A binder for this Arf-GAP domain-containing protein from Bilateria faces a chemically mixed site. Basic side chains, small polar groups, exposed backbone, a tyrosine and a methionine lie close together, and a 63-residue minibinder must accommodate them with two helices.

Target sequence: FSESALEGVGNGWTVTGAKRKQEEKHLKMLREMTSLPPNRKCFDCDQRGPTYANMTVGSFVCTTCSGILRGLNPPHRVKSISMTTFTQQEIEFLQKHSNEVCKHIWLGLYDDKSSVVPDFREPQKVKEFLQEKYEKKRW

Starting binder: SRELREFVDRLEAFFLRIKEGFLTFIERVAASGASERTVERLKAQPSALLERMADILMYLRNQ

A model of the two together, with the target as the first chain:
Amino acid sequence: FSESALEGVGNGWTVTGAKRKQEEKHLKMLREMTSLPPNRKCFDCDQRGPTYANMTVGSFVCTTCSGILRGLNPPHRVKSISMTTFTQQEIEFLQKHSNEVCKHIWLGLYDDKSSVVPDFREPQKVKEFLQEKYEKKRW
Amino acid sequence: SRELREFVDRLEAFFLRIKEGFLTFIERVAASGASERTVERLKAQPSALLERMADILMYLRNQ
């Protein structure tokens, strides 16, 4: 893939293919990451397959939790996996963290015997749980 | 509601077509010899728009 091929090709296939291939590569990497067992479930509520990336901490989360995370203080930055585009740096950030690393950072002291698990169907209860996790750093 | 979910799915499909248009436009500008700085500046508004469109879908799916 030479620089002269990019400059000399008027049909756009070489340039077009390279740009599309990079976008397809990033989507493939995101699908591969979310296929790994720790990433198949939302980091914050452990429900269904994630649809958003939390760019503040590097986790994968569901649509419901992504809305709640935006309401924290400070708000988390969340991005739709399908609707938005990711830079190479953003992809690498997600690869370095993912849900498993985030578990060690944010739930390192979590004890399932002493902790109350919220009813994730009640958004205010989930928000309070995520405030304990991220704002108060209880675990 | 089923009707809201079906509407949101159609809206998402429409937004994804808009995303493809943005990617195609930026690709053409890059192919025309525009500098990396110019391309990055031109990406800023479409990227922000994609995030706003995703926010609309998030809001509707959380109702």

Every complex here is a computer model, and every binding outcome is a prediction drawn from such models, with nothing measured. Swaps always refer to the binder. Each candidate is built on the baseline, the best design so far, and compared with it.

## Candidate 1

Swaps K19->T and E51->W; predicted affinity: sharply down. In the baseline, binder K19 pairs with target E23 and hydrogen-bonds to the backbone of target S82 and T84, while binder E51 pairs with target R77. Both charges disappear, and the model cannot place the candidate reliably. Either loss could be responsible.

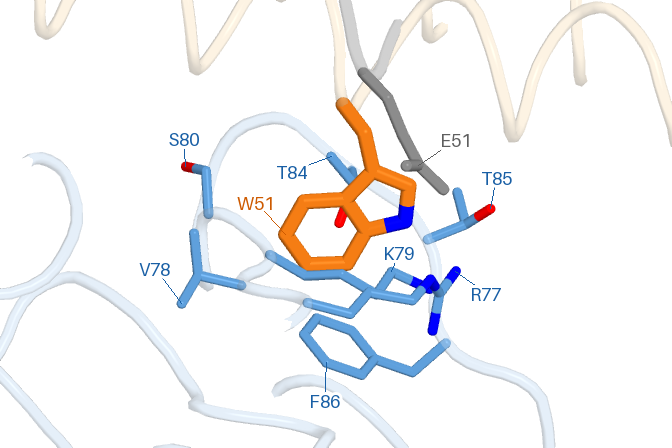
E51->W near target R77, K79 and T84, with the old side chain gray, the new one orange and target residues blue. These views use one predicted model apiece and draw its polar contacts as dashes; the text goes by what most predictions agree on, which may be fewer bonds.

## Candidate 2

As long as V29->A and M58->V are included, the binder is predicted to fall far short of the baseline. Binder V29 has no stable contact, but M58 rests against target Y52, T63, S66, G67 and R70. No dependable pose emerges, plausibly because short, branched valine cannot span that patch.

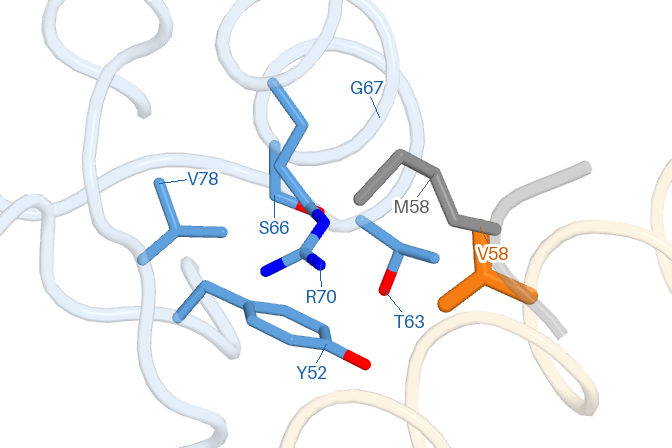
M58->V among target Y52, T63, S66 and R70.

## Candidate 3

If L16->N and D55->T are introduced, predicted binding weakens greatly. Binder L16 offers a hydrophobic surface to target M83, and binder D55 forms a salt bridge with target R70. Small neutral polar residues reproduce neither role, which may explain the uncertain placement.

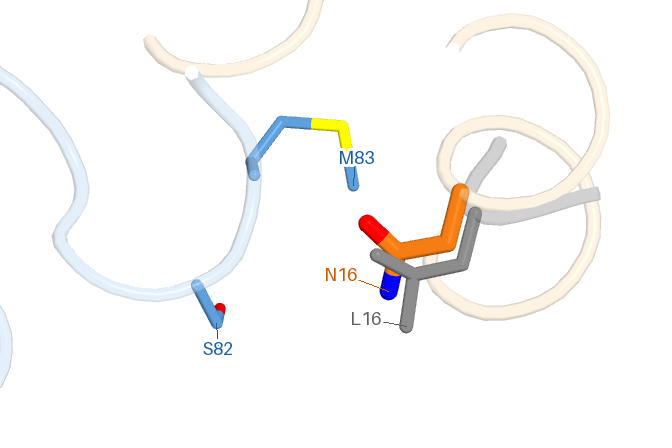
L16->N beside target S82 and M83.

## Candidate 4

As a result of L23->Q and E27->S, predicted affinity decreases. Binder L23 lies against target E23, while binder E27 touches target T16 and K19 and pairs with R20. Serine lacks both the reach and the charge for that job, though an unresolved pose leaves the cause open.

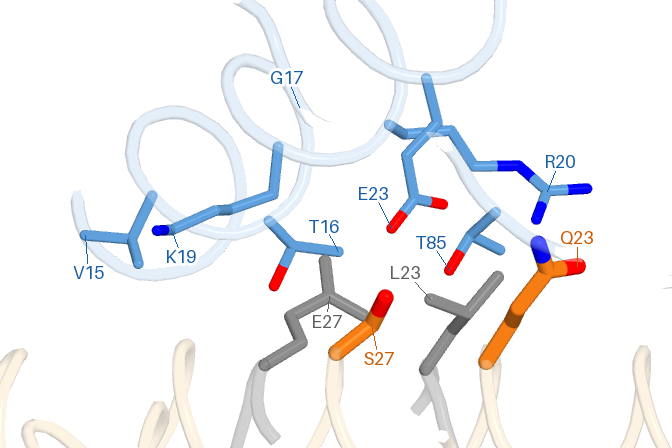
L23->Q and E27->S near target K19, R20 and E23.

## Candidate 5

Note on E20->D and S47->E: predicted binding goes up. The shorter binder D20 keeps the salt bridge to target R20 and adds a backbone hydrogen bond, while position 47 still only grazes target T85. Binder E27 gains bonds to the target backbone, and a like-charge encounter between binder K43 and target K19 disappears. Neither swap can be credited alone; both enter the baseline.

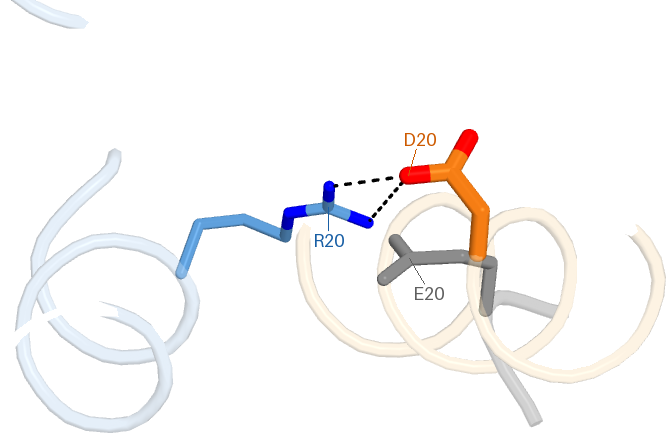
E20->D beside target R20.

## Candidate 6

Relative to the baseline, D20->Y with E51->D greatly weakens the predicted association. Tyrosine removes the charge facing target R20, and aspartate shortens a side chain that now only brushes target R77, K79 and T84. The lost salt bridge is the likelier cause, but there is no trustworthy pose to check.

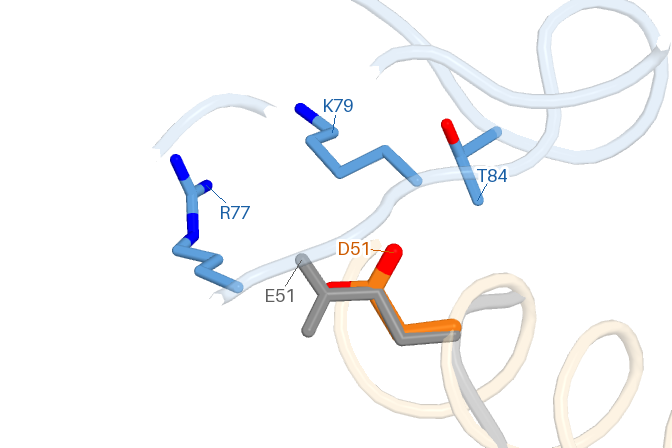
E51->D near target R77, K79 and T84.

## Candidate 7

Swaps D20->E and M58->H; predicted affinity: far lower. The model fails to settle on a placement. Glutamate at binder position 20 already works in the starting design, so suspicion falls on histidine, whose rigid, polar ring may fit target Y52, S66 and R70 less well than flexible methionine.

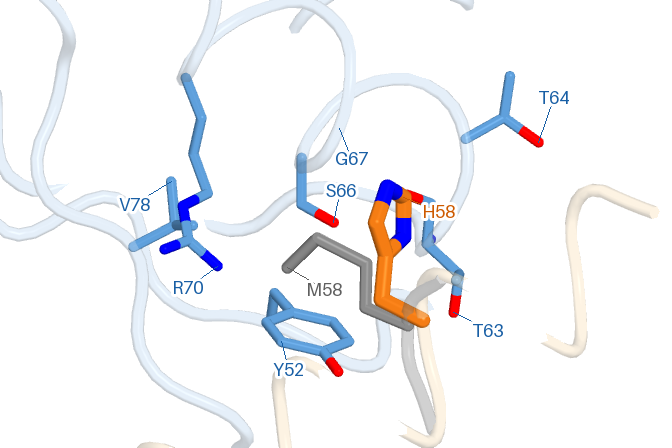
M58->H among target Y52, S66 and R70.

## Candidate 8

With P46->R and E51->N included, the binder is expected to outbind the baseline. Binder R46 merely skims target T85, but N51 replaces glancing contacts with hydrogen bonds to target Y52 and the backbone of V78 and S80. An amide suits exposed backbone because it both donates and accepts hydrogen bonds.

The pose shifts, pairing binder E47 with target R77 and binder E27 with target K19. Losing a helix proline may also help, so credit stays with the pair, and both swaps carry forward.

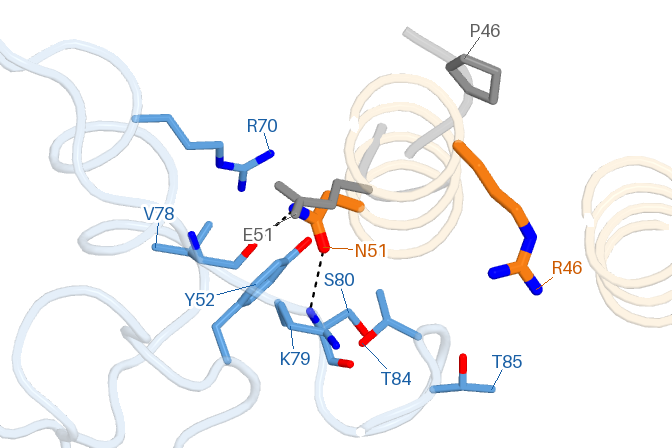
E51->N and P46->R near target Y52, V78, S80 and T85.

## Candidate 9

If F15->W and K19->R are introduced, modelled binding weakens. The larger ring at binder position 15 still scarcely reaches target M83. Arginine keeps the positive charge but loses lysine's packing and backbone hydrogen bond at target M83, suggesting that shape matters here as well as charge.

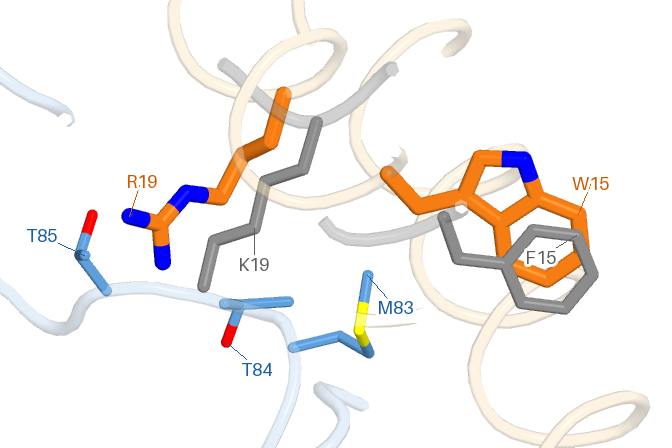
K19->R and F15->W near target M83, T84 and T85.

## Candidate 10

As a result of L50->K and N51->A, computed affinity drops steeply. Lysine puts a charge where binder L50 covers target M83 and T84, and alanine cannot make the side-chain hydrogen bonds of binder N51. Either could explain why no convincing pose is found.

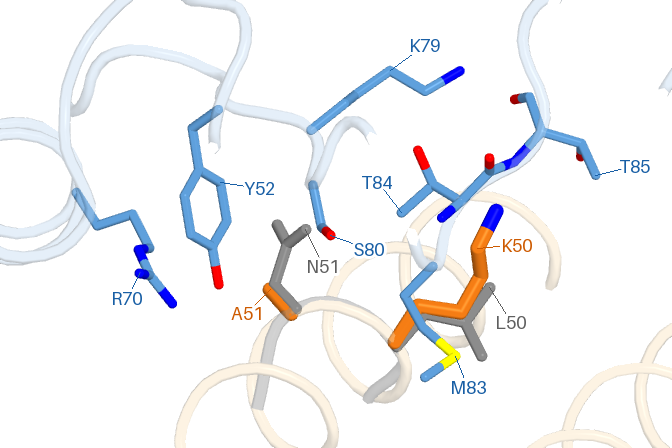
L50->K and N51->A near target Y52, S80, M83 and T84.

## Candidate 11

Note on E47->V and D55->W: predicted binding goes down a long way. Binder E47 pairs with target R77 and K79, while binder D55 pairs with target R70 and hydrogen-bonds to Y52. The placement becomes uncertain, probably because hydrophobic replacements leave those basic groups without partners.

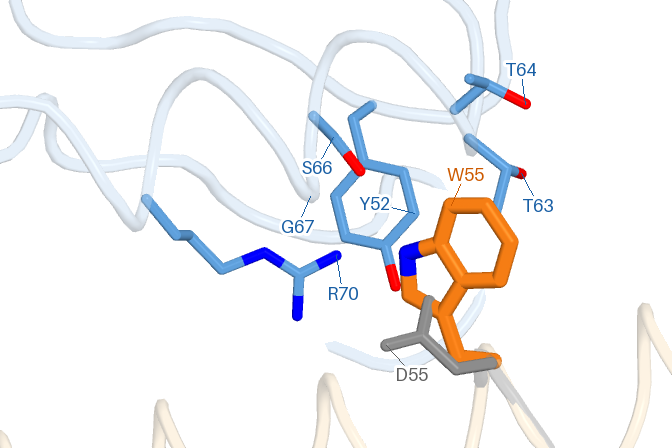
D55->W near target Y52 and R70.

## Candidate 12

Relative to the baseline, R46->T with N51->H severely weakens the modelled association. Binder T46 has no lasting contact. Binder H51 leans on target K79 and T84, giving up asparagine's hydrogen bonds, and the shifted pose loses salt bridges to target K19 and R77. The new packing apparently cannot compensate.

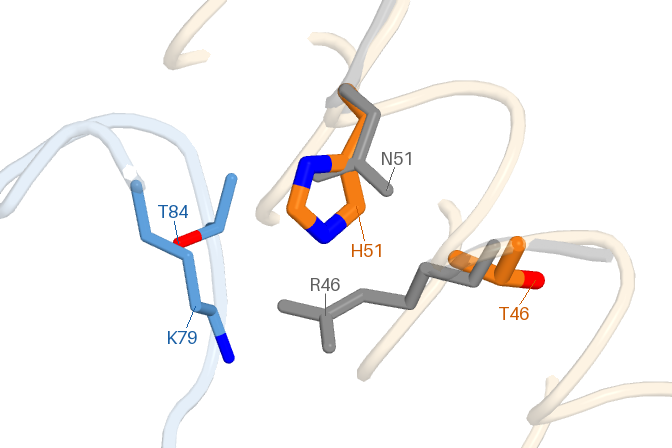
N51->H and R46->T with target K79 and T84.

## Candidate 13

Swaps E47->R and A54->R; predicted affinity: much reduced. The first reverses the charge facing target R77 and K79. The second puts a long cation where a methyl group sits near target Y52, S80 and M83. Repulsion and crowding are both plausible, though the pose is too uncertain to tell.

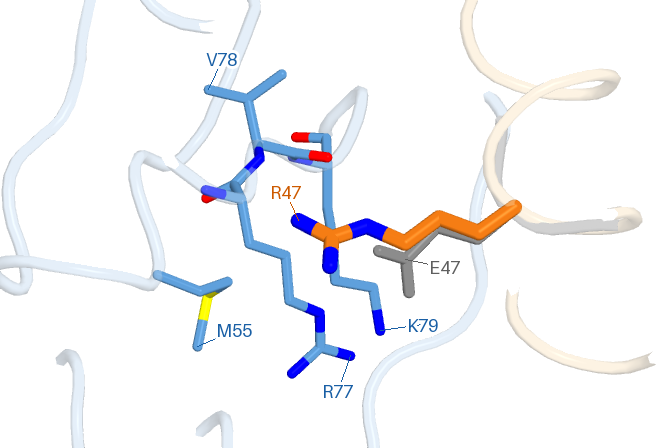
E47->R near target R77 and K79.

## Candidate 14

As long as A54->V and D55->Y are present, the binder is predicted to underperform the baseline. It adopts a different pose, with binder V54 nestling against target S80 and M83. Binder Y55 only brushes target R70, however, and the lost salt bridge and hydrogen bond to target Y52 may outweigh that packing.

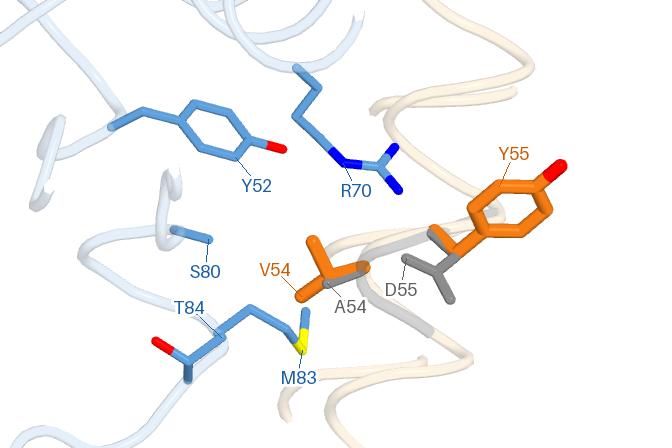
A54->V and D55->Y near target Y52, R70, S80 and M83.

## Candidate 15

If K43->Y is introduced, predicted binding improves. Binder K43 has no persistent contact, whereas tyrosine lies against target K19. An aromatic ring can cover a lysine side chain without repelling its charge, which probably contributes.

The pose also shifts. Binder F15 regains target M83, and binder K19 again bonds to the backbone of target S82 and T84, while salt bridges to target K19 and R77 are lost. This lone swap earns the credit and joins the baseline.

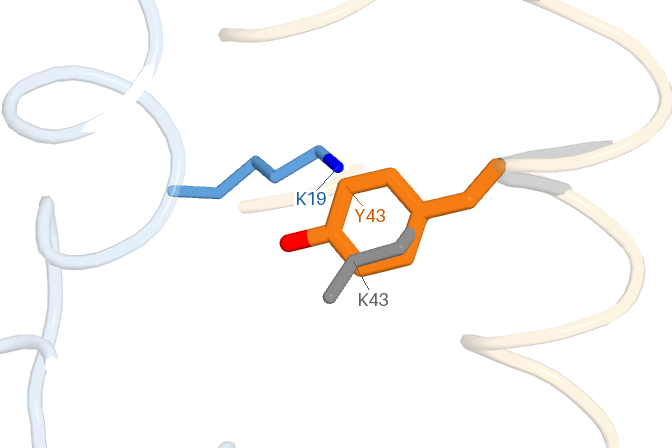
K43->Y beside target K19.

## Candidate 16

As a result of D20->E and L23->K, predicted affinity holds roughly level. Binder E20 loses the salt bridge to target R20 and approaches the like-charged target E23. Binder K23 gives up leucine's packing and pairs with target E23, but sits near R20. Gains and losses seem to cancel, and the baseline stays.

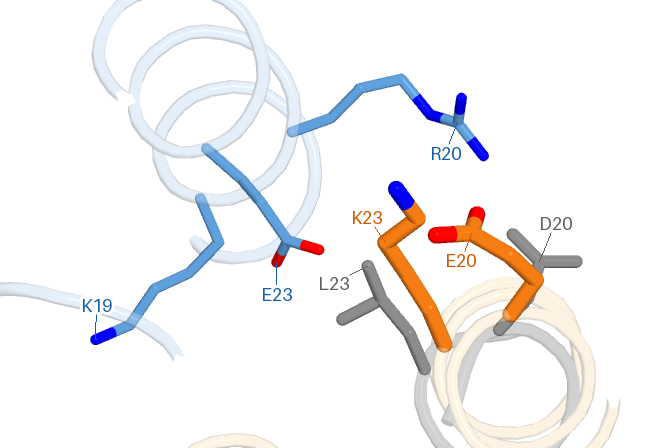
L23->K and D20->E near target K19, R20 and E23.

## Candidate 17

Note on E3->A: predicted binding stays about where it is. Neither side chain makes a steady contact with the target, consistent with a position outside the interface. The baseline keeps E3.

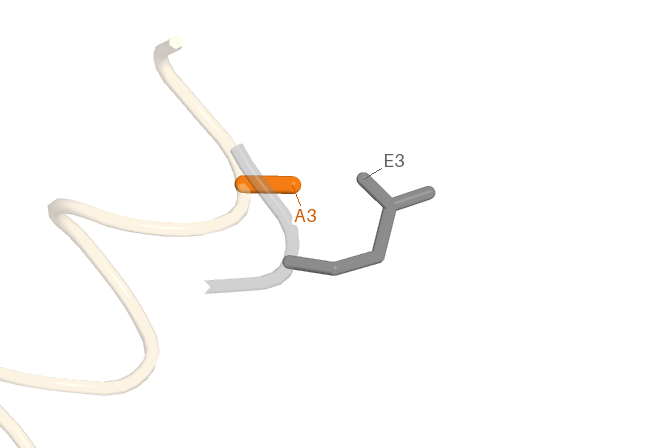
E3->A, with no target residue close enough to be drawn.

## Candidate 18

Relative to the baseline, L23->D weakens the predicted association. Leucine lies along target K19 and R20, whereas aspartate engages neither despite its opposite charge. Binder K19 also loses its hold on target S82, M83 and T84. The position seems to need nonpolar length, and nearby target E23 may disfavor an acid.

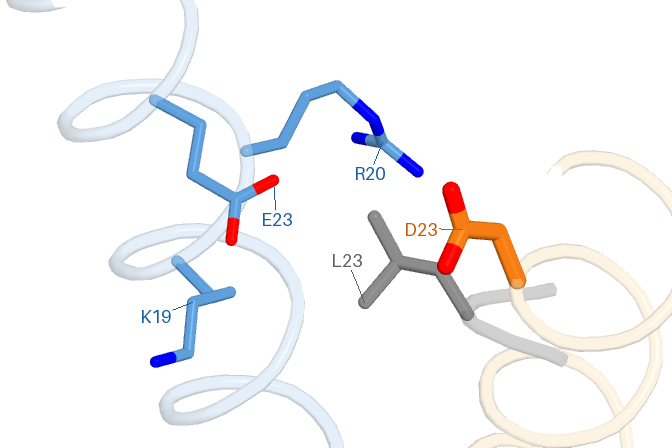
L23->D near target K19, R20 and E23.

## What this target wants

The best design is candidate 15, predicted to bind far better than the start, with a confidently modelled interface. It carries E20->D, K43->Y, P46->R, S47->E and E51->N.

Final binder: SRELREFVDRLEAFFLRIKDGFLTFIERVAASGASERTVERLYAQREALLNRMADILMYLRNQ

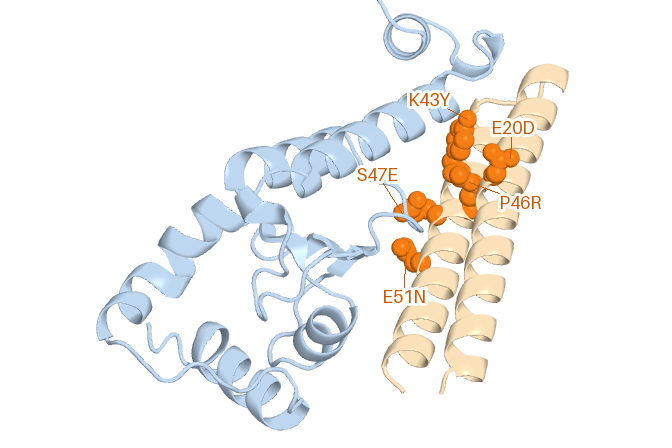
The whole final complex, with the target pale blue, the binder pale orange and side chains that differ from the start as orange spheres.

The predictions favor hydrophobic cover for target M83 and T84, supplied by binder F15, L16, L50, M53 and A54, with binder K19 bonding to that loop's backbone. They favor flexible methionine at binder position 58, across target Y52, T63, S66 and R70, with binder R61 and N62 meeting target T63.

Acids suit binder positions 20 and 27, facing target R20, and position 55, facing target R70. In the final model, binder R46 pairs with target E23, and binder E47 hydrogen-bonds to target T85. Asparagine is the favored choice at binder position 51, although its earlier contacts do not persist in that model.

Beside target K19, the predictions favor tyrosine at binder position 43 and leucine over aspartate at 23, so a basic target residue does not always call for an acid. More tentatively, since these swaps come in pairs, they argue against removing the binder's interface acids, replacing its K19, putting charge at position 50, or using a short or rigid side chain at 58.